The target was a DUF3606 domain-containing protein from Pseudomonadota.

Target sequence: MIEKAPRKYRLQDYANAEADVAFRSDQDVLDIWRSTTDYHRLTPHQKAARAELQRRGIRVEGPSVPR

Starting minibinder: SAAEQRLVDRKIKKFREVTARIAAPYEKEIAEASPGEQESLKKVLKKAFKYLQNIFKGVLKGMDKAKVDAAVAESDALLDELTQ

Co-folded model of the target and the binder:
């Protein structure tokens, strides 16, 4: 599991994360989202998973969802 | 079969939607960039599209070969269009 110390992520990292979650099952995407330990500092995959769940109409719940 | 073609069509539609989502952040940055920066950003975009296409090909595994070949060709055409 990647350390949660935030680093500047490249545009490539965000693009790849969108690709990675796009075709995954609902459960796989939920697992990625639920892996977060810091809702204020999402990894590219966690950010992409949240957005993908929202697009699928799956309720994203938890403490305050960061922007 | 018609059912399988609908499944393939849904995957192509998803591919188009994801390419648009990947491209959108780059479009603004490219519009504001110098010519040298534009080329660098387009290179990143091409790499991301290739990455997505490899995942897309994997998702089609096991489907009818003729339909898969047509879908891959459609994805190639889209990516060529987006990276012009």
């Amino acid at each position: 599991m990647i350390e949660k110390a935030p680093r500047k992520y490249r545009l490539q990292d965000y693009a790849n994360a969108e690709a990675d979650v796009a075709f995954r099952s609902d459960q796989d995407v939920l697992d990625i989202w639920r892996s977060t330990t810091d809702y204020h500092r999402l990894t590219p995959h966690q950010k992409a998973a949240r957005a993908e769940l929202q697009r699928r109409g799956i309720r994203v719940e938890g403490p305050s969802v960061p922007r | 079969s018609a059912a399988e073609q609908r499944l393939v069509d849904r995957k192509i539609k998803k591919f188009r939607e994801v390419t648009a989502r990947i491209a959108a952040p780059y479009e603004k940055e490219i519009a504001e960039a110098s010519p040298g920066e534009q080329e660098s950003l387009k290179k990143v975009l091409k790499k991301a599209f290739k990455y997505l296409q490899n995942i897309f090909k994997g998702v089609l595994k096991g489907m009818d070969k003729a339909k898969v070949d047509a879908a891959v060709a459609e994805s190639d055409a889209l990516l060529d269009e987006l990276t012009q």

Every structure and binding outcome described here was predicted by computation, and none was measured.

## Mutant 1: K11M, K14R, R21E

In the starting design, the first incumbent, binder Lys11 and Lys14 rested on target Phe23. Lys14 also formed a salt bridge with target Glu52, while binder Arg21 paired with target Glu18 and Glu52. The predicted effect was strongly negative. Met11 and Arg14 still reached Phe23, but Glu21 traded both acidic partners for target Arg55, probably a poor exchange.

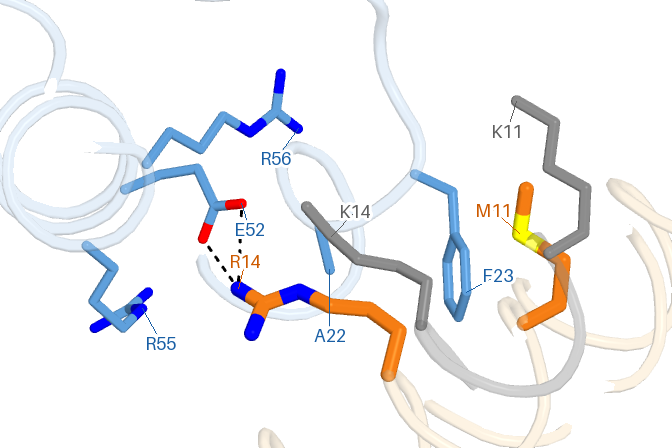
K14R and K11M near target Phe23, Glu52 and Arg55, with old side chains gray, new ones orange and target residues blue. In every panel, a dashed line is a polar contact in that particular model; the discussion ignores those that don't recur across predictions.

## Mutant 2: Y26K, A48Y

Binder Tyr26 lay against target Leu11 and Ala15 and hydrogen-bonded to the target backbone, while binder Ala48 grazed target Gln12, Ala15 and Asn16. The mutant came out far behind in the prediction, with no reliable binding geometry. Either losing the first ring or crowding the interface with the second could have been responsible.

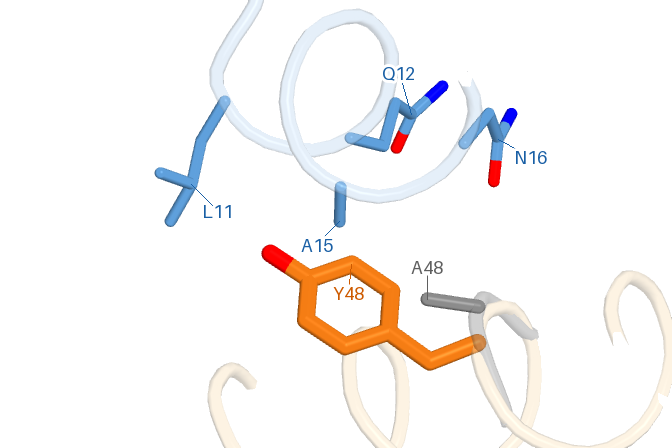
A48Y beside target Leu11, Gln12, Ala15 and Asn16.

## Mutant 3: K14T, K47I, V59M

Binder Lys14 touched target Ala22, Phe23 and Glu52, Lys47 brushed target Gln12, and Val59 leaned on target Phe23. Predicted affinity decreased sharply, and the binder's placement was uncertain. Short, uncharged threonine cannot replace a lysine salt bridge, which may have contributed.

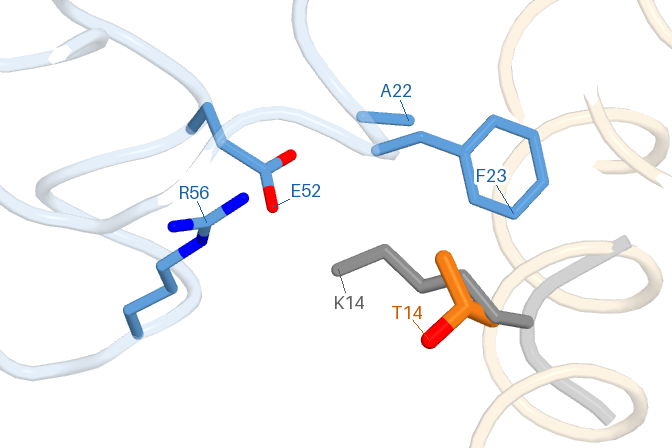
K14T with target Ala22, Phe23, Glu52 and Arg56.

## Mutant 4: L52M, F56S

On the binder's second helix, Leu52 covered target Ala19 and Phe56 met target Phe23. The pair was predicted to be highly deleterious. Met52 kept its contact, but Ser56 hardly reached Phe23. Binder Lys11 also left that ring, and binder Tyr51 lost target Asp20. A small polar serine probably left the aromatic ring poorly enclosed.

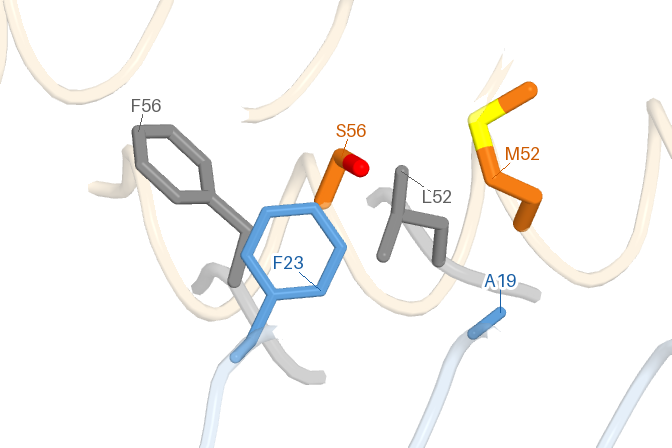
L52M and F56S next to target Ala19 and Phe23.

## Mutant 5: Y51F, F56Y

Binder Tyr51 lay across target Asn16, Ala19 and Asp20, hydrogen-bonding to the last, and Phe56 contacted target Phe23. This mutant underperformed the incumbent in silico. Phe51 retained Asn16 and Ala19 but lost Asp20, and Tyr56 only skimmed Phe23. The added hydroxyl may have disturbed nonpolar packing, though this comparison could not separate the two mutations.

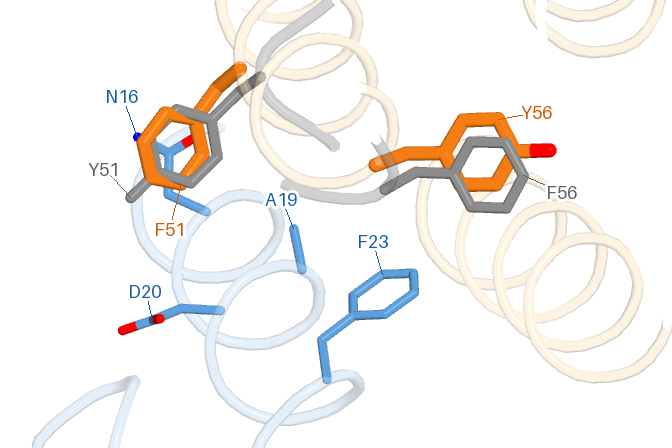
Y51F and F56Y with target Asn16, Ala19, Asp20 and Phe23.

## Mutant 6: F15W, L41F, A48L

All three binder residues made only glancing contacts: Phe15 with target Phe23, Leu41 with target Leu11, and Ala48 around target Ala15. Enlarging them had a strongly negative predicted effect. Trp15 and Leu48 pressed on their partners, while Phe41 found no stable one. Binder Arg21 lost target Glu52, and binder Tyr26 lost its hydrogen bond to target Leu11, suggesting that the bulk displaced existing interactions.

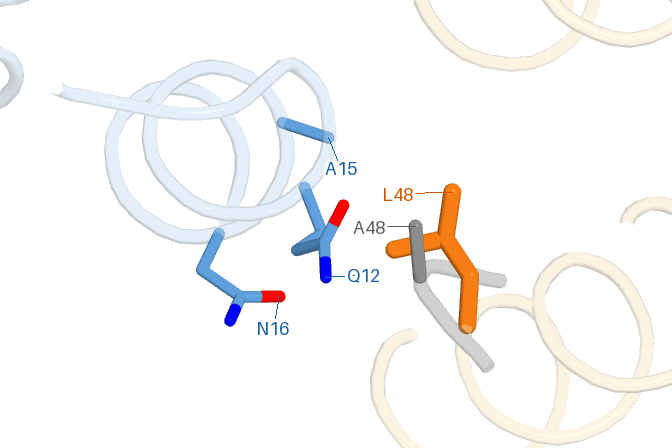
A48L facing target Gln12, Ala15 and Asn16.

## Mutant 7: R21Q, I55Y, V59M

Binder Arg21 bridged target Glu18 and Glu52, while Ile55 and Val59 sat on target Ala19 and Phe23, respectively. Predicted affinity decreased greatly, and no dependable complex emerged. Neutralizing the arginine and enlarging two packed side chains were both plausible causes.

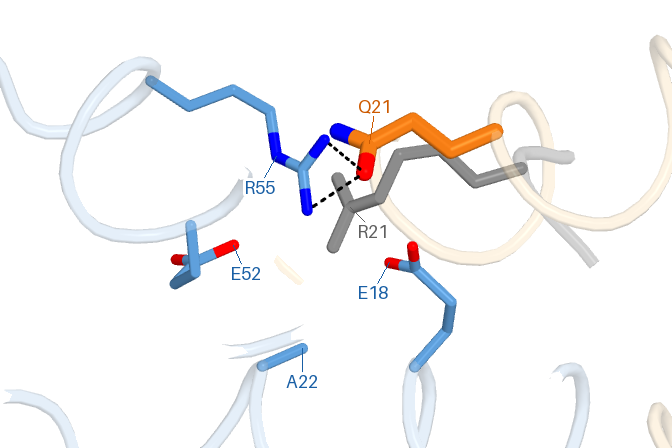
R21Q among target Glu18, Ala22, Glu52 and Arg55.

## Mutant 8: L41F, K47Y, L52V

Binder Leu41 and Lys47 lightly touched target Leu11 and Gln12, respectively, and Leu52 rested on target Ala19. The combination was predicted to be about neutral and was not kept. Both new rings settled against those partners and Val52 held Ala19, but binder Lys11 lost target Phe23. Gains and losses may have cancelled.

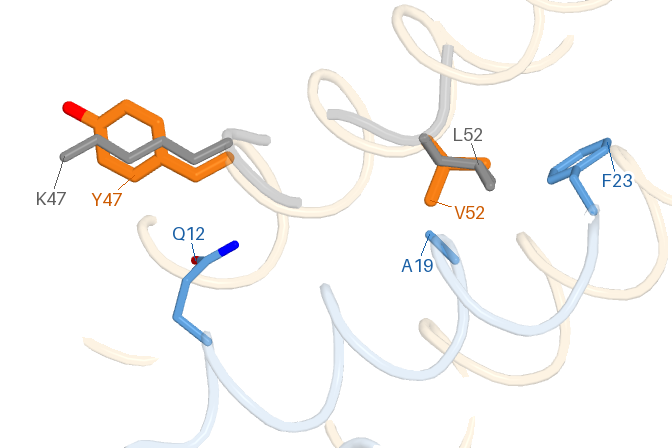
L52V and K47Y with target Gln12, Ala19 and Phe23.

## Mutant 9: K14F, R21N, Y51L

Binder Lys14 and Arg21 shared target Glu52, and Tyr51 covered target Asn16, Ala19 and Asp20. In silico, the mutant underperformed by a wide margin. It could not be placed with confidence, plausibly because neither positive charge remained to complement the target's glutamates.

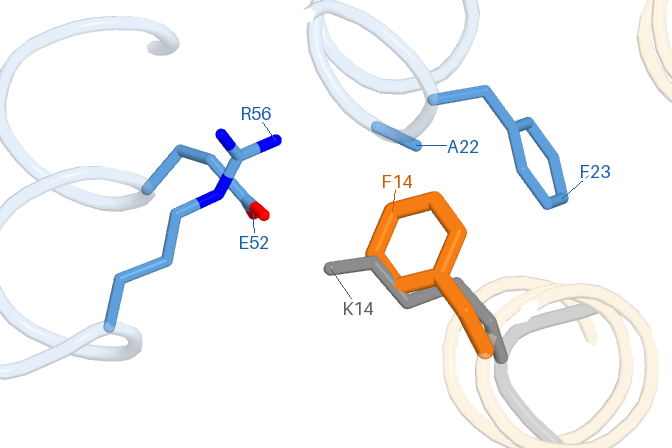
K14F, overlaid on the incumbent's pose, near target Ala22, Phe23, Glu52 and Arg56.

## Mutant 10: K14W, R21Y

Besides forming salt bridges, binder Lys14 lay on target Ala22 and Phe23, and binder Arg21 on target Arg55. Aromatic replacements were predicted to be severely deleterious, and the binding mode was unresolved. With no other mutation present, this implicated one or both positions, where rigid rings probably supplied neither the charge nor the shape required.

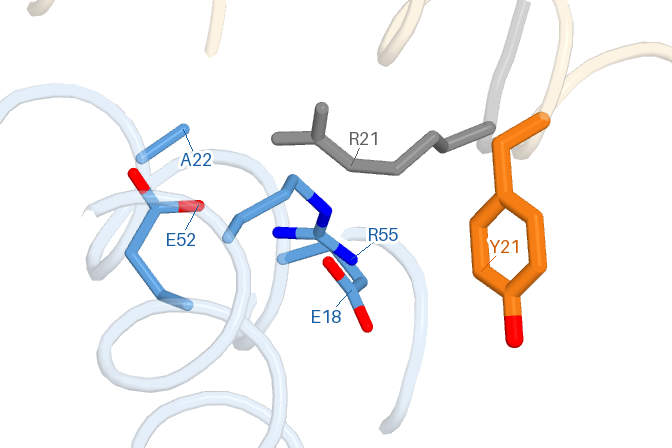
R21Y beside target Glu18, Ala22, Glu52 and Arg55.

## Mutant 11: K14G, R21G, Y51L

Binder Lys14 and Arg21 faced the target's glutamates, and Tyr51 bonded to target Asp20. This mutant finished far behind in the prediction and gave no trustworthy contacts. Glycine removes the side chain and tends to destabilize helices, so both the interface and the first helix may have suffered.

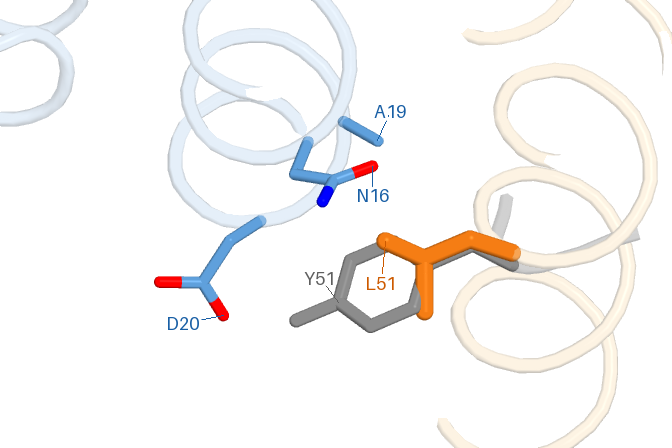
Y51L opposite target Asn16, Ala19 and Asp20.

## Mutant 12: K11A, F15W, L52V

Binder Lys11 lay against target Phe23, which Phe15 just brushed, and Leu52 met target Ala19. The predicted effect was large and negative, with no well-defined pose. Because L52V was tolerated in mutant 8, suspicion fell mainly on the two mutations near Phe23.

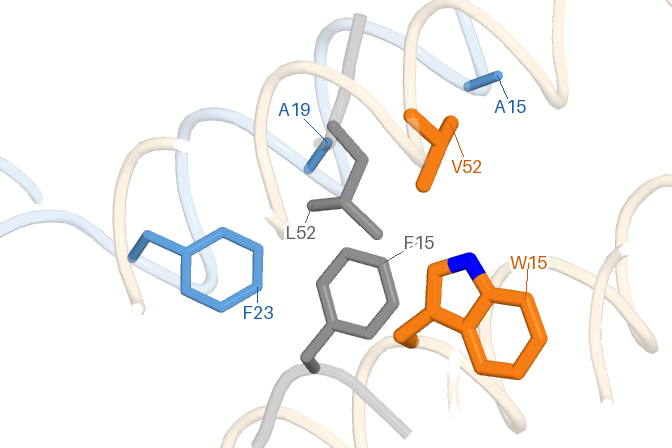
L52V and F15W with target Ala15, Ala19 and Phe23.

## Mutant 13: I22Y, I55N

Binder Ile22 and Ile55 covered target Ala15 and Ala19, respectively. Predicted affinity decreased steeply, and the arrangement of the chains was uncertain. Alanines offer small nonpolar surfaces, which a bulky tyrosine or a polar asparagine might fit poorly.

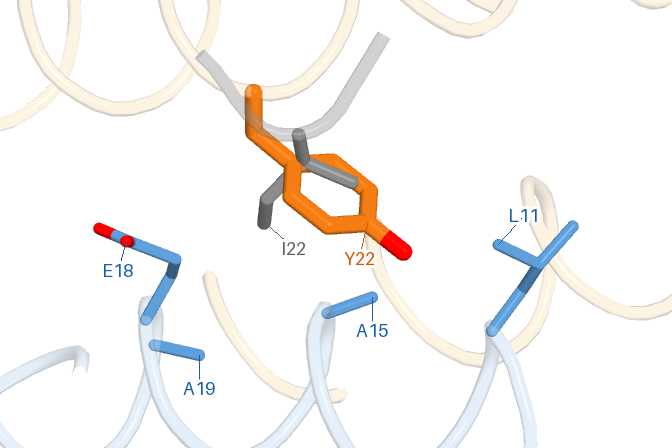
I22Y, overlaid on the incumbent's pose, near target Leu11, Ala15, Glu18 and Ala19.

## Mutant 14: P25F, Y51F

Binder Pro25 had no consistent target contact, whereas Tyr51 touched target Asn16, Ala19 and Asp20. The mutant came out ahead in the prediction and became the incumbent, carrying both mutations forward. Phe25 reached target Leu11, and Phe51 kept Asn16 and Ala19, although binder Val18 lost target Ala22.

The new hydrophobic contact, perhaps with a more regular helix once proline was gone, was a likely source of the gain, but neither mutation was tested alone. The Asp20 hydrogen bond appeared dispensable here, making F56Y the likelier problem in mutant 5.

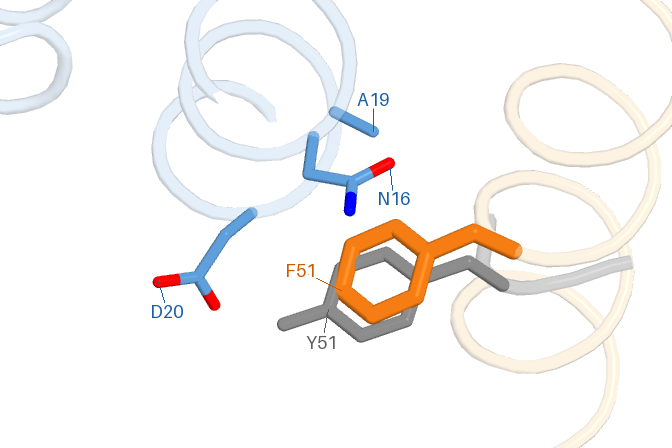
Y51F against target Asn16, Ala19 and Asp20.

## Mutant 15: K11L, L41M, I55Y

In the new incumbent, Lys11 contacted target Phe23, Leu41 grazed target Leu11, and Ile55 sat among target Ala19, Asp20 and Phe23. The set was predicted to be strongly deleterious and yielded no reliable complex. As in mutant 7, tyrosine may have been too large for position 55.

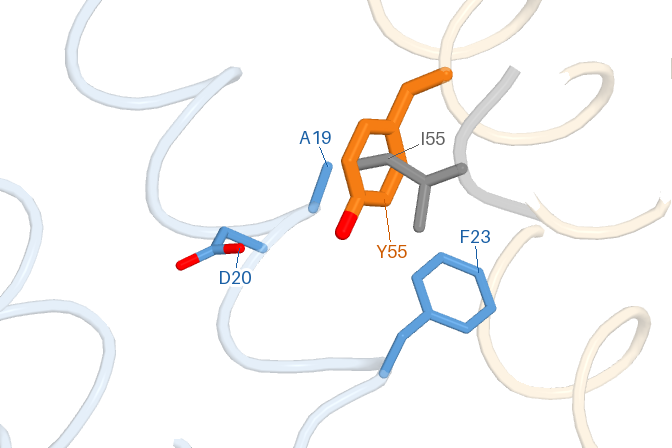
I55Y beside target Ala19, Asp20 and Phe23.

## Mutant 16: A2P, F56L

Binder Ala2 had no regular partner on the target, while Phe56 met target Phe23. The mutant greatly underperformed in silico. Leu56 lost that contact, although binder Leu52 now reached the ring, and binder Phe25 left target Leu11. This again suggested a preference for phenylalanine at 56, though a cost from proline could not be excluded.

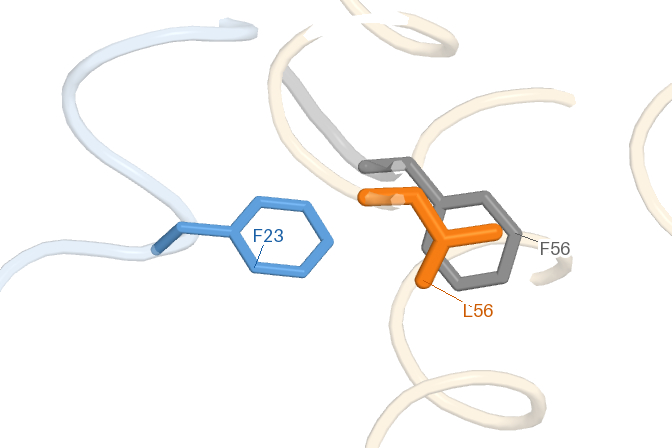
F56L next to target Phe23.

## Mutant 17: K28P, I30K, L78F

Binder Lys28 and Ile30, in the first helix, and Leu78, in the third, made no lasting target contacts. Predicted affinity increased, and all three mutations joined the incumbent. The new residues made no such contacts either, but binder Glu29 gained a salt bridge to target Arg10, Phe25 reached target Tyr14, and Val18 met target Glu18, while Ile55 lost target Asp20. The effect was presumably indirect, perhaps through reshaping of the first helix's end.

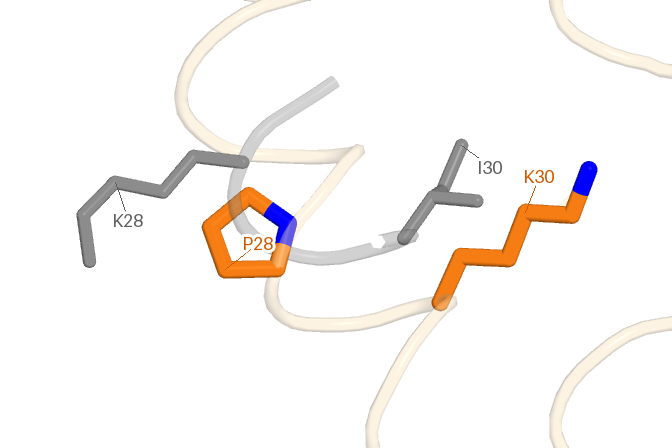
K28P and I30K, with no target residue close enough to draw.

## Mutant 18: E74A, A77K

Neither Glu74 nor Ala77, in the binder's third helix, consistently touched the target. The mutant came out far behind the incumbent in the prediction. The replacements also stayed off the interface, yet binder Glu29 and Glu37 lost their salt bridges to target Arg7, and Phe25 exchanged target Leu11 for Glu18. A more positive binder might suit this basic region less well, but direct contacts did not explain the shift.

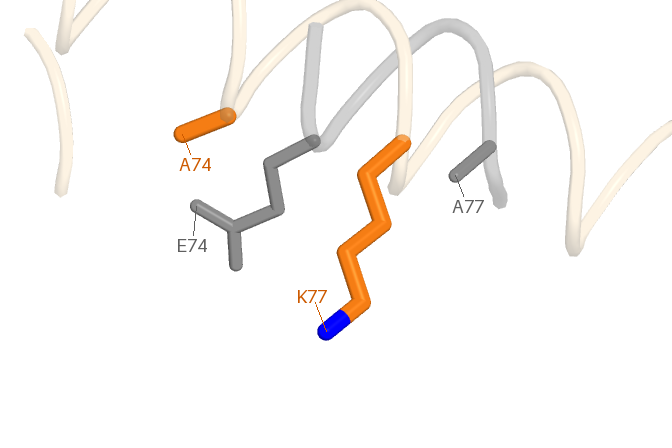
E74A and A77K, with the old binder overlaid on the new pose and no target residue close enough to draw.

## What the predictions favored

The best design was mutant 17, which carried P25F, K28P, I30K, Y51F and L78F and far outperformed the starting design in silico.

Final sequence: SAAEQRLVDRKIKKFREVTARIAAFYEPEKAEASPGEQESLKKVLKKAFKFLQNIFKGVLKGMDKAKVDAAVAESDAFLDELTQ

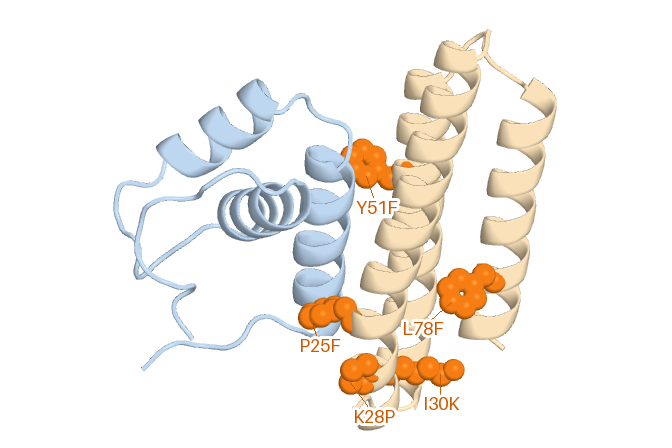
The final complex, with the target pale blue, the binder pale orange and side chains changed from the start as orange spheres.

The predictions favored nonpolar packing along the target's helix. Binder Phe25, Tyr26, Leu41 and Val44 gathered around target Leu11, Ile22 covered target Ala15, and Phe51, Leu52 and Ile55 covered target Ala19. Just beyond the helix, target Phe23 was enclosed by binder Ile55, Phe56, Val59, Lys11 and Lys14. Rings appeared to suit binder positions 25, 26, 51 and 56, and aliphatic side chains 22, 52, 55 and 59.

They also favored complementary charges at both ends: long, positive binder side chains at 14 and 21 for target Glu52 and Glu18, and binder glutamates at 29, 32 and 37 for target Arg7, with Glu29 also reaching target Arg10.

Because mutations always came in groups, individual preferences remained inferences. The predictions argued against removing the positive charges at 14 and 21, replacing Phe56, adding bulk at 15, 22, 48 or 55, and assuming that a position outside the interface could be changed freely.